# Nanobody swaps against a Marinimicrobia short-chain dehydrogenase

The surface that the binder covers on this short-chain dehydrogenase, from a Marinimicrobia bacterium, is made mostly of loops, with some helix and a little strand. It mixes nonpolar, polar and charged side chains.

Target sequence: MGNLKMNNKVMIVTGSDGETAQGLINYFADKYDHIIGFSRQQKVVYQQESVETMQVDMLNNTQINSAIDNVIARYKQIDGWINCVGGFSMGDLIEDTEDWEKMHSINFYTCLNGCRSILPRFKNQNHGCIINFGSKAALDGFPTASSYLISKSAVHHLTKLIDIELNDSQVRCNAILPGIIDTQANRIAMPNEDYTQWETIEQIGYRIDTILKDNISGELITL

The binder is a 124-residue nanobody (VHH), which starts as: EVQLVESGGGLVRAGGSLRLSCAASLRIFRNLPAAFGWFRQDPGKEREFVAAIVLSTGYTSYPDSVKGRFTISKDNARNAVYLQMNNLKPEDTAVYYCAVLLVLPDGLSFEIYWGQGTQVTVSS

This is the structural model for those sequences.
Amino acid sequence: MGNLKMNNKVMIVTGSDGETAQGLINYFADKYDHIIGFSRQQKVVYQQESVETMQVDMLNNTQINSAIDNVIARYKQIDGWINCVGGFSMGDLIEDTEDWEKMHSINFYTCLNGCRSILPRFKNQNHGCIINFGSKAALDGFPTASSYLISKSAVHHLTKLIDIELNDSQVRCNAILPGIIDTQANRIAMPNEDYTQWETIEQIGYRIDTILKDNISGELITL
Amino acid sequence: EVQLVESGGGLVRAGGSLRLSCAASLRIFRNLPAAFGWFRQDPGKEREFVAAIVLSTGYTSYPDSVKGRFTISKDNARNAVYLQMNNLKPEDTAVYYCAVLLVLPDGLSFEIYWGQGTQVTVSS
């Protein structure tokens, strides 16, 4: 039976100005009592009473920790954490000198900072689950995307290391490795595709909800 | 759905040449953040990178094993990439696969699409 049984279920989603995060927030809005989106600019306004946003730069640990403390002061706990900040740059291993720091910052450090900030609170609660976003492409490699693929490989390895170091069935961390997500921005970039072959936000939300209710940890889950 | 169809494989003597083609069903050449690659694989072995081209810049990359012998090129009008293989050696025998890495604006959606493969056999 569903777990919306009246208890105070709280979720944080980073990158909440992004289309994928928006879709996930909308998907979970009737499944969680409170959802808080973290974004740098708060460009998106949500209509659901259960949803709010806070201005948080995921590269700023002081802002992250202050926002987490505010949420816990108001709602007493946080049950789920989804890291949805990401970006891409095309560049080869040798010639691309500027995108290495950028890709590590947007893909890896935003994720690392989120994980490192929420984990002490999850341990204190003896409860919580982190969902990271990886990339299928980083499992095998592909030429000309080195800075991106290495930054996503770091997220994959971080996911596994969190599980190893915590060794705790009550505090878990897993990564989702989606294919193409059905978003408006992606449809514009690939007009005339058969969009029924893409992963919908509903499908991704369902898989995340399953993982949040399961006991798996340290897994890289291809969709 | 992105479909990639390879052609041009076959049997050739050592020292010969072949030209492989990879036709894409998607007009990804207009959605510029993409890279095509050629890969090869013998049964039971790891897939080996052979050549790549970034569509937006024309930048190409090759491993040392084929550099100077293989050339990748694109034809935007035909939605295709080609692999010219010269001075072929028996160790070039493999199934050759075309692949494309597509980059999408959300920063979270990336996909590699693979073709079905074409057999290249180089006899000594």
């Amino acid at each position: 039976m569903g777990n919306l049984k009246m208890n105070n279920k709280v979720m944080i989603v980073t990158g909440s100005d992004g289309e994928t995060a928006q879709g996930l927030i909308n998907y979970f809005a009737d499944k969680y009592d409170h959802i808080i989106g973290f974004s740098r600019q708060q460009k998106v306004v949500y209509q659901q009473e259960s949803v709010e946003t806070m201005q948080v730069d995921m590269l700023n640990n002081t802002q992250i920790n202050s926002a987490i403390d505010n949420v816990i002061a108001r709602y007493k706990q946080i049950d789920g954490w989804i890291n949805c900040v990401g970006g891409f740059s095309m560049g080869d291993l040798i010639e691309d000198t500027e995108d290495w720091e950028k890709m590590h910052s947007i893909n890896f450090y935003t994720c690392l900072n989120g994980c490192r900030s929420i984990l002490p609170r999850f341990k204190n609660q003896n409860h919580g689950c982190i969902i990271n976003f990886g990339s299928k492409a980083a499992l095998d490699g592909f030429p000309t995307a080195s800075s991106y693929l290495i930054s996503k490989s770091a997220v994959h390895h971080l996911t596994k290391l969190i599980d190893i170091e915590l060794n705790d069935s009550q505090v878990r961390c897993n990564a989702i490795l989606p294919g193409i997500i059905d978003t408006q921005a992606n449809r514009i970039a690939m007009p005339n595709e058969d969009y029924t072959q893409w992963e919908t936000i509903e499908q991704i939300g369902y898989r995340i909800d399953t993982i949040l209710k399961d006991n798996i940890s340290g897994e890289l889950i291809t969709l | 759905e992105v479909q990639l169809v390879e052609s041009g494989g076959g049997l050739v003597r050592a020292g010969g040449s072949l030209r492989l083609s990879c036709a894409a069903s998607l007009r990804i050449f207009r959605n510029l953040p993409a890279a095509f690659g050629w890969f090869r694989q013998d049964p039971g072995k790891e897939r080996e990178f052979v050549a790549a081209i970034v569509l937006s810049t024309g930048y190409t990359s090759y491993p040392d094993s084929v550099k100077g012998r293989f050339t990748i090129s694109k034809d935007n009008a035909r939605n295709a990439v080609y692999l010219q293989m010269n001075n072929l050696k028996p160790e070039d025998t493999a199934v050759y696969y075309c692949a494309v890495l597509l980059v999408l604006p959300d920063g979270l959606s990336f996909e590699i699409y693979w073709g079905q493969g074409t057999q290249v056999t180089v006899s000594s």

All structures and effects on binding described here are computed predictions, not laboratory measurements. Each mutant is built on the running best and compared with it. Numbering is sequential along each chain and follows no antibody scheme.

## Asp106 to Thr

Modelling Asp106 to Thr suggests poorer binding to the target. The swap removes a negative charge from CDR3, the binder's third binding loop. Neither the starting design nor the mutant is placed reliably on the target, so contacts cannot explain the loss.

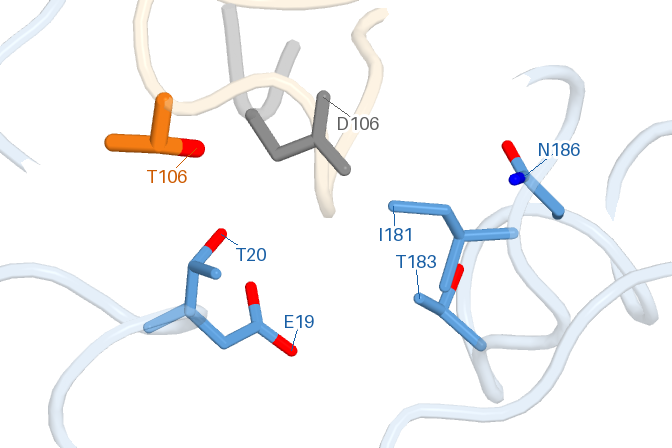
Binder Asp106 to Thr, with the old side chain gray, the new one orange, and target residues including Thr20, Thr183 and Asn186 blue. Dashes in these pictures mark polar contacts in a single prediction; the text counts only contacts that most of the models share.

## Tyr59 to Lys and Leu104 to Trp

Following Tyr59 to Lys and Leu104 to Trp, the complex shows impaired predicted binding. CDR2 gains a positive charge and CDR3 a bulky ring. The pose remains uncertain, and neither swap can be blamed alone.

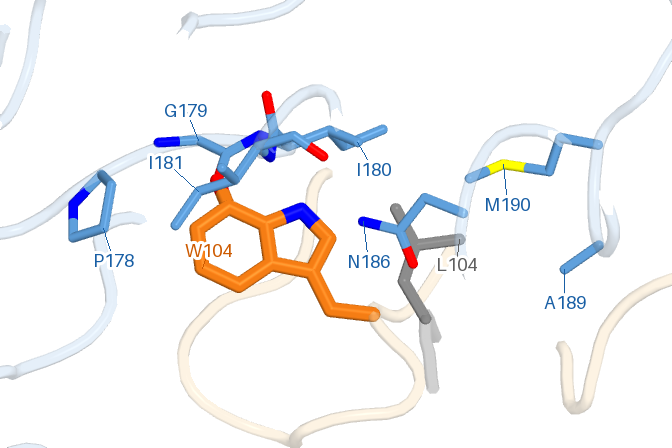
Binder Leu104 to Trp, with target Ile180, Asn186 and Met190.

## Ser109 to Lys

Of the running best and the Ser109 to Lys mutant, the better predicted binder is the running best. A long, charged side chain replaces a small hydroxyl-bearing one in CDR3, but there is no dependable pose to show whether size or charge matters.

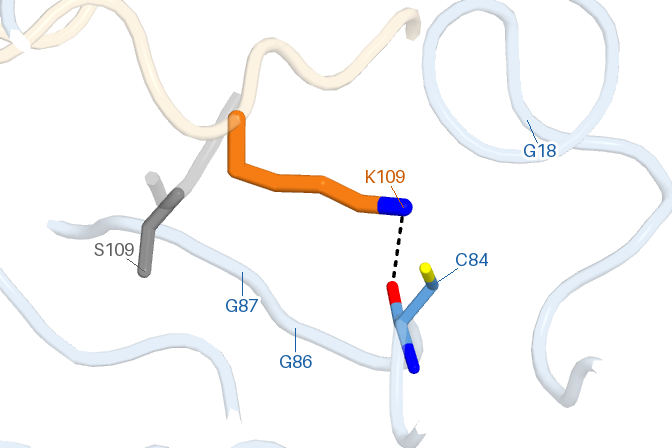
Binder Ser109 to Lys, with the old binder laid onto the new pose beside target Gly18, Cys84, Gly86 and Gly87.

## Leu108 to Phe and Phe110 to Pro

The mutant carrying Leu108 to Phe and Phe110 to Pro is expected to bind about as tightly as the running best. The pair relocates an aromatic ring within CDR3 and restricts the backbone. The binder's placement stays unresolved, and the pair is not kept.

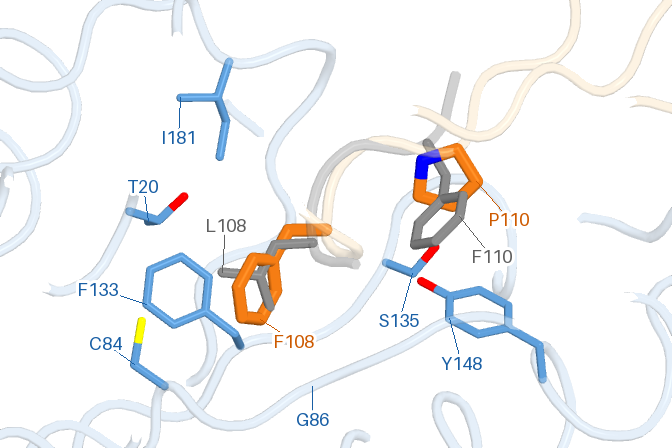
Binder Leu108 to Phe and Phe110 to Pro, with target Thr20, Phe133 and Tyr148.

## Leu102 to Phe

With Leu102 to Phe, the binder's modelled hold on the target is essentially unchanged. This CDR3 position grows larger while staying hydrophobic, and no trustworthy contacts emerge. The starting design remains the running best.

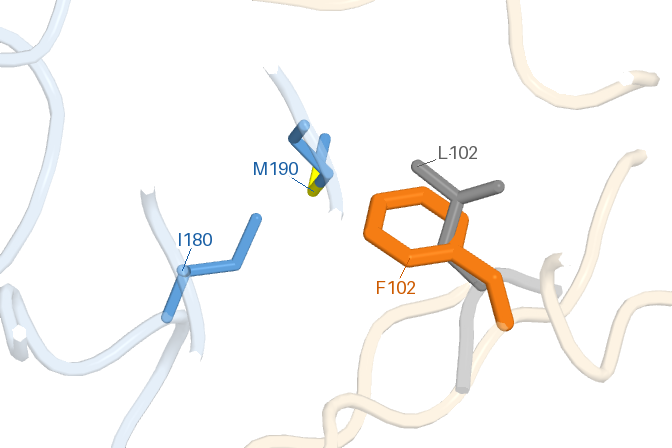
Binder Leu102 to Phe, with target Ile180 and Met190.

## Leu101 to Met and Ser109 to Trp

Modelling Leu101 to Met with Ser109 to Trp suggests poorer binding. CDR3 receives a more flexible hydrophobic chain and a much larger ring. Their effects cannot be separated, and the pose is too doubtful to interpret.

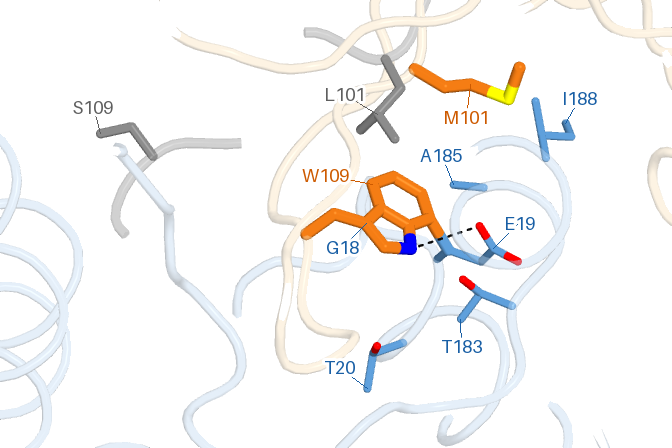
Binder Leu101 to Met and Ser109 to Trp, with the old binder laid onto the new pose beside target Glu19, Thr20 and Thr183.

## Val103 to Tyr and Gly107 to His

After Val103 to Tyr and Gly107 to His, the complex shows weaker computed binding. Both add bulk to CDR3, and losing glycine may limit how the loop turns, though no reliable pose supports that inference.

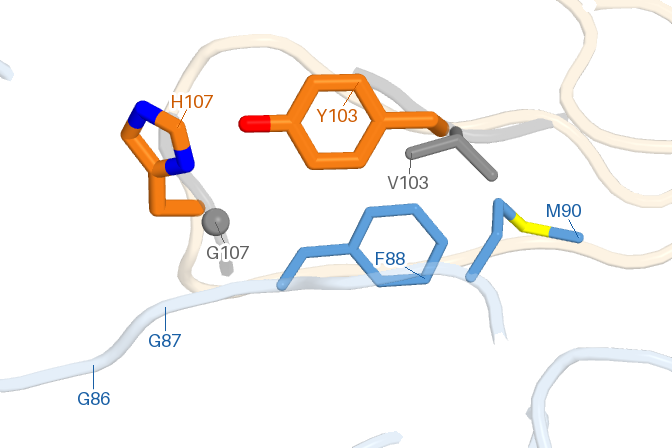
Binder Val103 to Tyr and Gly107 to His, with target Gly86, Gly87, Phe88 and Met90.

## Leu108 to Phe

Between the running best and the Leu108 to Phe mutant, the better predicted binder is the mutant, which is carried forward. The binder now takes a well-defined pose, with Phe108 of CDR3 resting against target Thr20, Cys84, Val85, Gly86 and Phe133.

A broad, flat ring plausibly fills this largely nonpolar patch better than leucine. Since the same swap brings no gain alongside Phe110 to Pro, that proline appears to cancel the benefit.

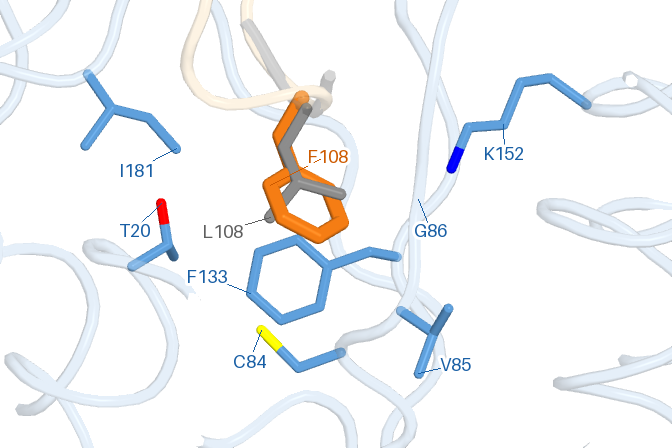
Binder Leu108 to Phe, with target Thr20, Cys84, Val85, Gly86 and Phe133.

## Tyr59 to Arg and Leu104 to Pro

The mutant with Tyr59 to Arg and Leu104 to Pro is predicted to bind less tightly than the running best. Beforehand, binder Tyr59 hydrogen-bonds to target Asp92 and touches Glu95, while binder Leu104 lies against target Ile180, Asn186 and Met190. Afterward, the pose is uncertain. Arginine should suit the acidic pair, which casts suspicion on proline, but neither swap is isolated.

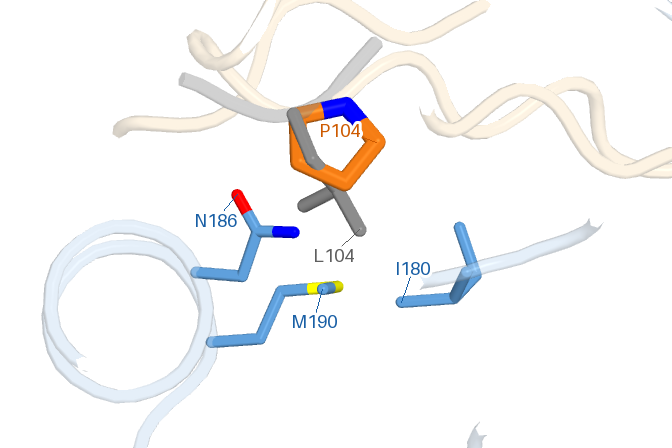
Binder Leu104 to Pro, with target Ile180, Asn186 and Met190.

## Leu104 to Val

With Leu104 to Val, the binder's predicted hold loosens greatly. Leucine reaches target Ile180, Asn186 and Met190, whereas the valine mutant has no settled placement. Valine is also hydrophobic, but it is shorter and branches nearer the backbone. Leucine's reach and shape therefore seem important, consistent with the losses in the pairs containing tryptophan or proline here.

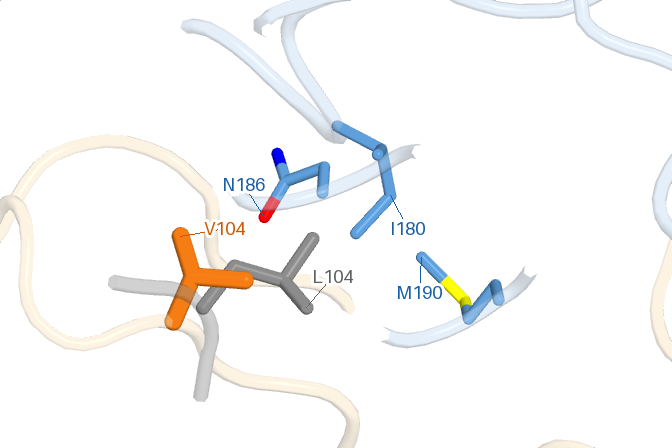
Binder Leu104 to Val, with target Ile180, Asn186 and Met190.

## Leu101 to Arg

Modelling Leu101 to Arg suggests poorer binding. Binder Leu101 sits against target Phe142, and with arginine the binder can no longer be placed with confidence. The likely cost is burying a charge on a nonpolar surface.

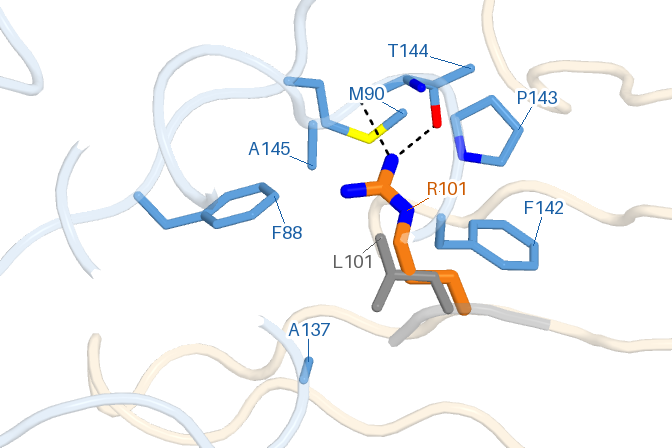
Binder Leu101 to Arg, with target Phe88, Met90 and Phe142.

## Phe110 to Val

Following Phe110 to Val, the complex shows greatly improved predicted binding, and this mutant becomes the running best. Phenylalanine contacts target Phe88, Ala137, Tyr148 and Leu149; valine keeps only Phe88 and Tyr148.

Elsewhere, binder Leu102, Leu104 and Asp106 gain contacts with target Ile180, Trp198 and Thr183, respectively, while binder Glu1, Ala99 and Tyr113 lose theirs with target Glu193, Phe142 and Ile180. The smaller side chain may let CDR3 settle better, without the backbone restriction that proline imposes here.

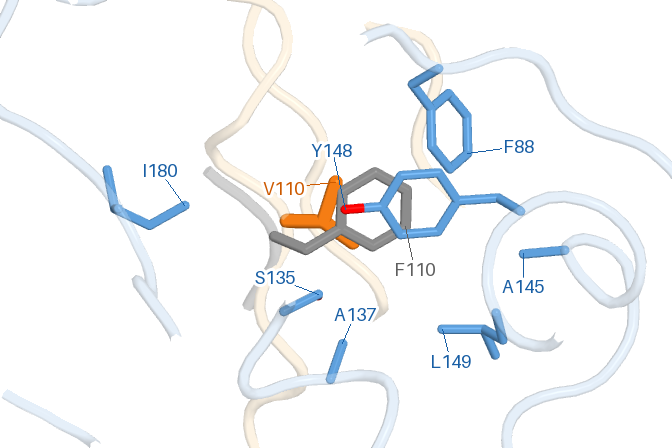
Binder Phe110 to Val, with target Phe88, Ala137, Tyr148 and Leu149.

## Asp106 to Pro

Of the running best and the Asp106 to Pro mutant, the running best is by far the better predicted binder. Binder Asp106 touches target Thr183 and hydrogen-bonds to target Asn186 through both side chain and backbone. Proline has neither a polar side chain nor a backbone NH, and the mutant lacks a dependable pose. Together with the earlier loss for threonine, this suggests a specific need for aspartate's bonding geometry.

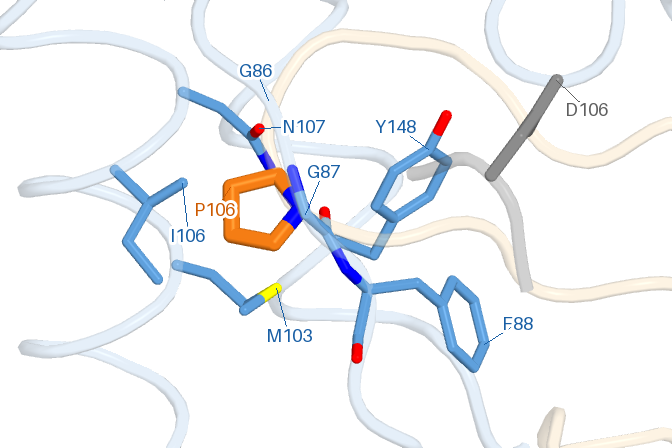
Binder Asp106 to Pro, with the mutant laid onto the earlier design's pose beside target Gly87, Phe88, Asn107 and Tyr148.

## Ser109 to Thr

The Ser109 to Thr mutant is expected to bind far less tightly than the running best. Serine hydrogen-bonds to target Asn186 and the backbone of Ile181. Threonine still touches target Ile180 but trades those bonds for one to the backbone of Gly179.

Other contacts shift too: binder Leu101 moves from target Met90 to Phe88, and binder Leu102 and Leu104 lose target Ile180 and Trp198. The added methyl probably misaligns the hydroxyl in a tight space, which also fits the losses in mutants carrying lysine or tryptophan here.

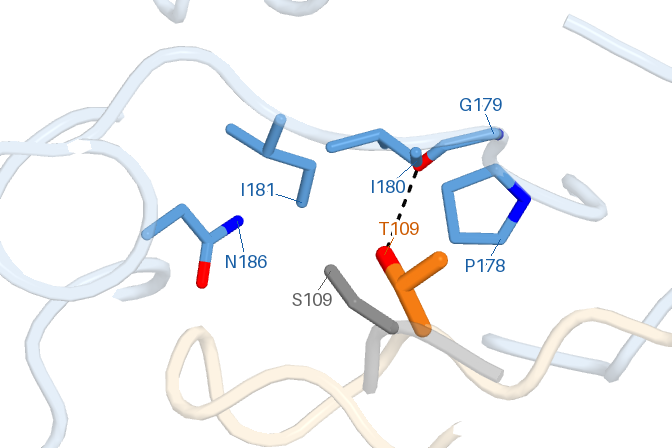
Binder Ser109 to Thr, with target Gly179, Ile180, Ile181 and Asn186.

## Tyr59 to Lys and Glu111 to Leu

With Tyr59 to Lys and Glu111 to Leu, the binder's predicted hold tightens, and both swaps are kept. In CDR2, Lys59 replaces tyrosine's hydrogen bond to target Asp92 with salt bridges to Asp92 and Glu95.

In CDR3, Leu111 retains glutamate's packing against target Lys136, Gly179 and Ile180. It gives up a salt bridge to Lys136 and a hydrogen bond to the Ile180 backbone, but removes a negative charge close to target Glu199. Binder Ser109 also gains a bond to the backbone of target Gly179, amid other packing shifts. Better charge matching at either position could explain the gain, so neither swap takes sole credit.

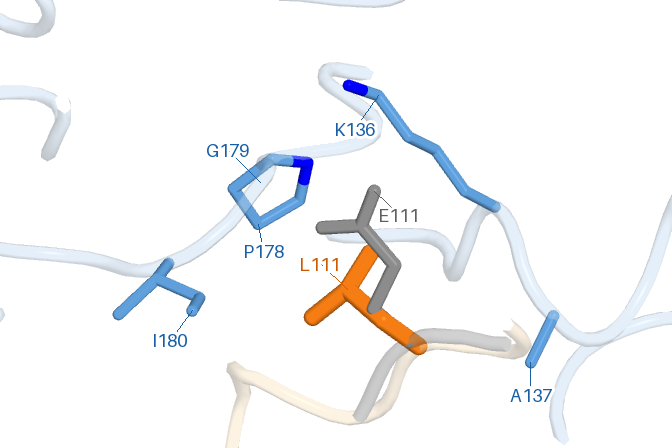
Binder Glu111 to Leu, with target Lys136, Gly179 and Ile180.

## Pro105 to Ser

Modelling Pro105 to Ser suggests poorer binding. This CDR3 proline nestles against target Ala185, Asn186 and Ala189, whereas serine only grazes Asn186. The neighboring binder Asp106 also loses its backbone hydrogen bond to that asparagine. Proline probably supplies both a nonpolar surface and a useful bend in the loop.

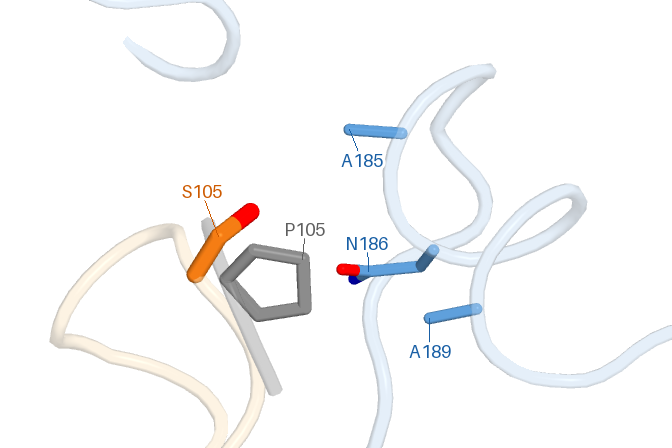
Binder Pro105 to Ser, with target Ala185, Asn186 and Ala189.

## Phe108 to Leu

Following Phe108 to Leu, the complex shows impaired predicted binding. The restored leucine keeps target Thr20 and Phe133 and picks up Ile181, but loses Cys84, Val85 and Gly86. The ring's coverage of that target loop appears to matter even after the intervening swaps.

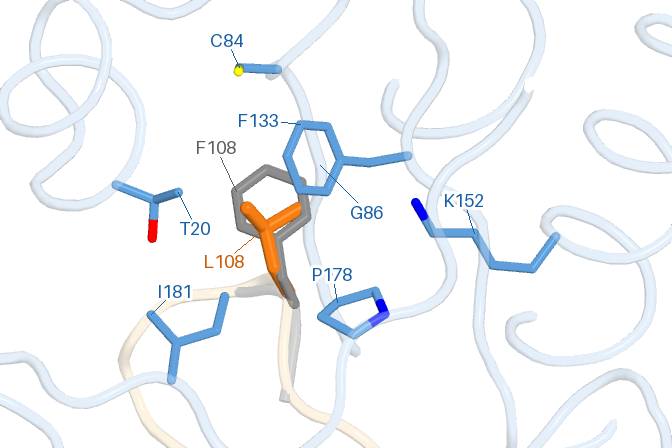
Binder Phe108 to Leu, with target Thr20, Cys84, Gly86, Phe133 and Ile181.

## The overall best: Tyr59 to Lys, Leu108 to Phe, Phe110 to Val and Glu111 to Leu

This design has a confidently modelled interface and is predicted to bind far better than the starting design.

Final sequence: EVQLVESGGGLVRAGGSLRLSCAASLRIFRNLPAAFGWFRQDPGKEREFVAAIVLSTGKTSYPDSVKGRFTISKDNARNAVYLQMNNLKPEDTAVYYCAVLLVLPDGFSVLIYWGQGTQVTVSS

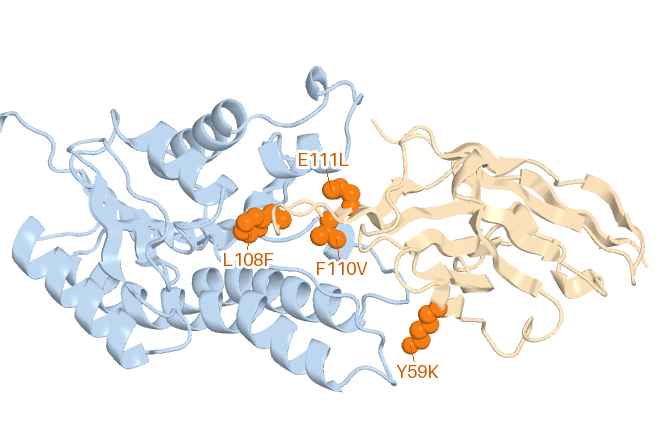
The whole final complex, with the target pale blue, the binder pale orange, and side chains that differ from the start as orange spheres.

The predictions favor an interface carried mainly by the binder's CDR3, with hydrophobic side chains sized to each site. They prefer an aromatic ring at 108 against target Phe133 and Cys84 to Gly86, and a compact valine at 110 against target Phe88 and Tyr148. Leucine suits binder position 104, beside target Ile180 and Met190, and position 101, beside target Phe88, Met90 and Phe142.

Around target Asn186, they favor keeping binder Pro105 for shape and Asp106 and Ser109 for hydrogen bonds. Binder Lys59, facing target Asp92 and Glu95, and an uncharged Leu111 are supported as a pair.

On the binder, the predictions argue against arginine at 101, a shorter side chain at 104, serine at 105, threonine or proline at 106, leucine at 108, anything larger than serine at 109, and phenylalanine or proline at 110.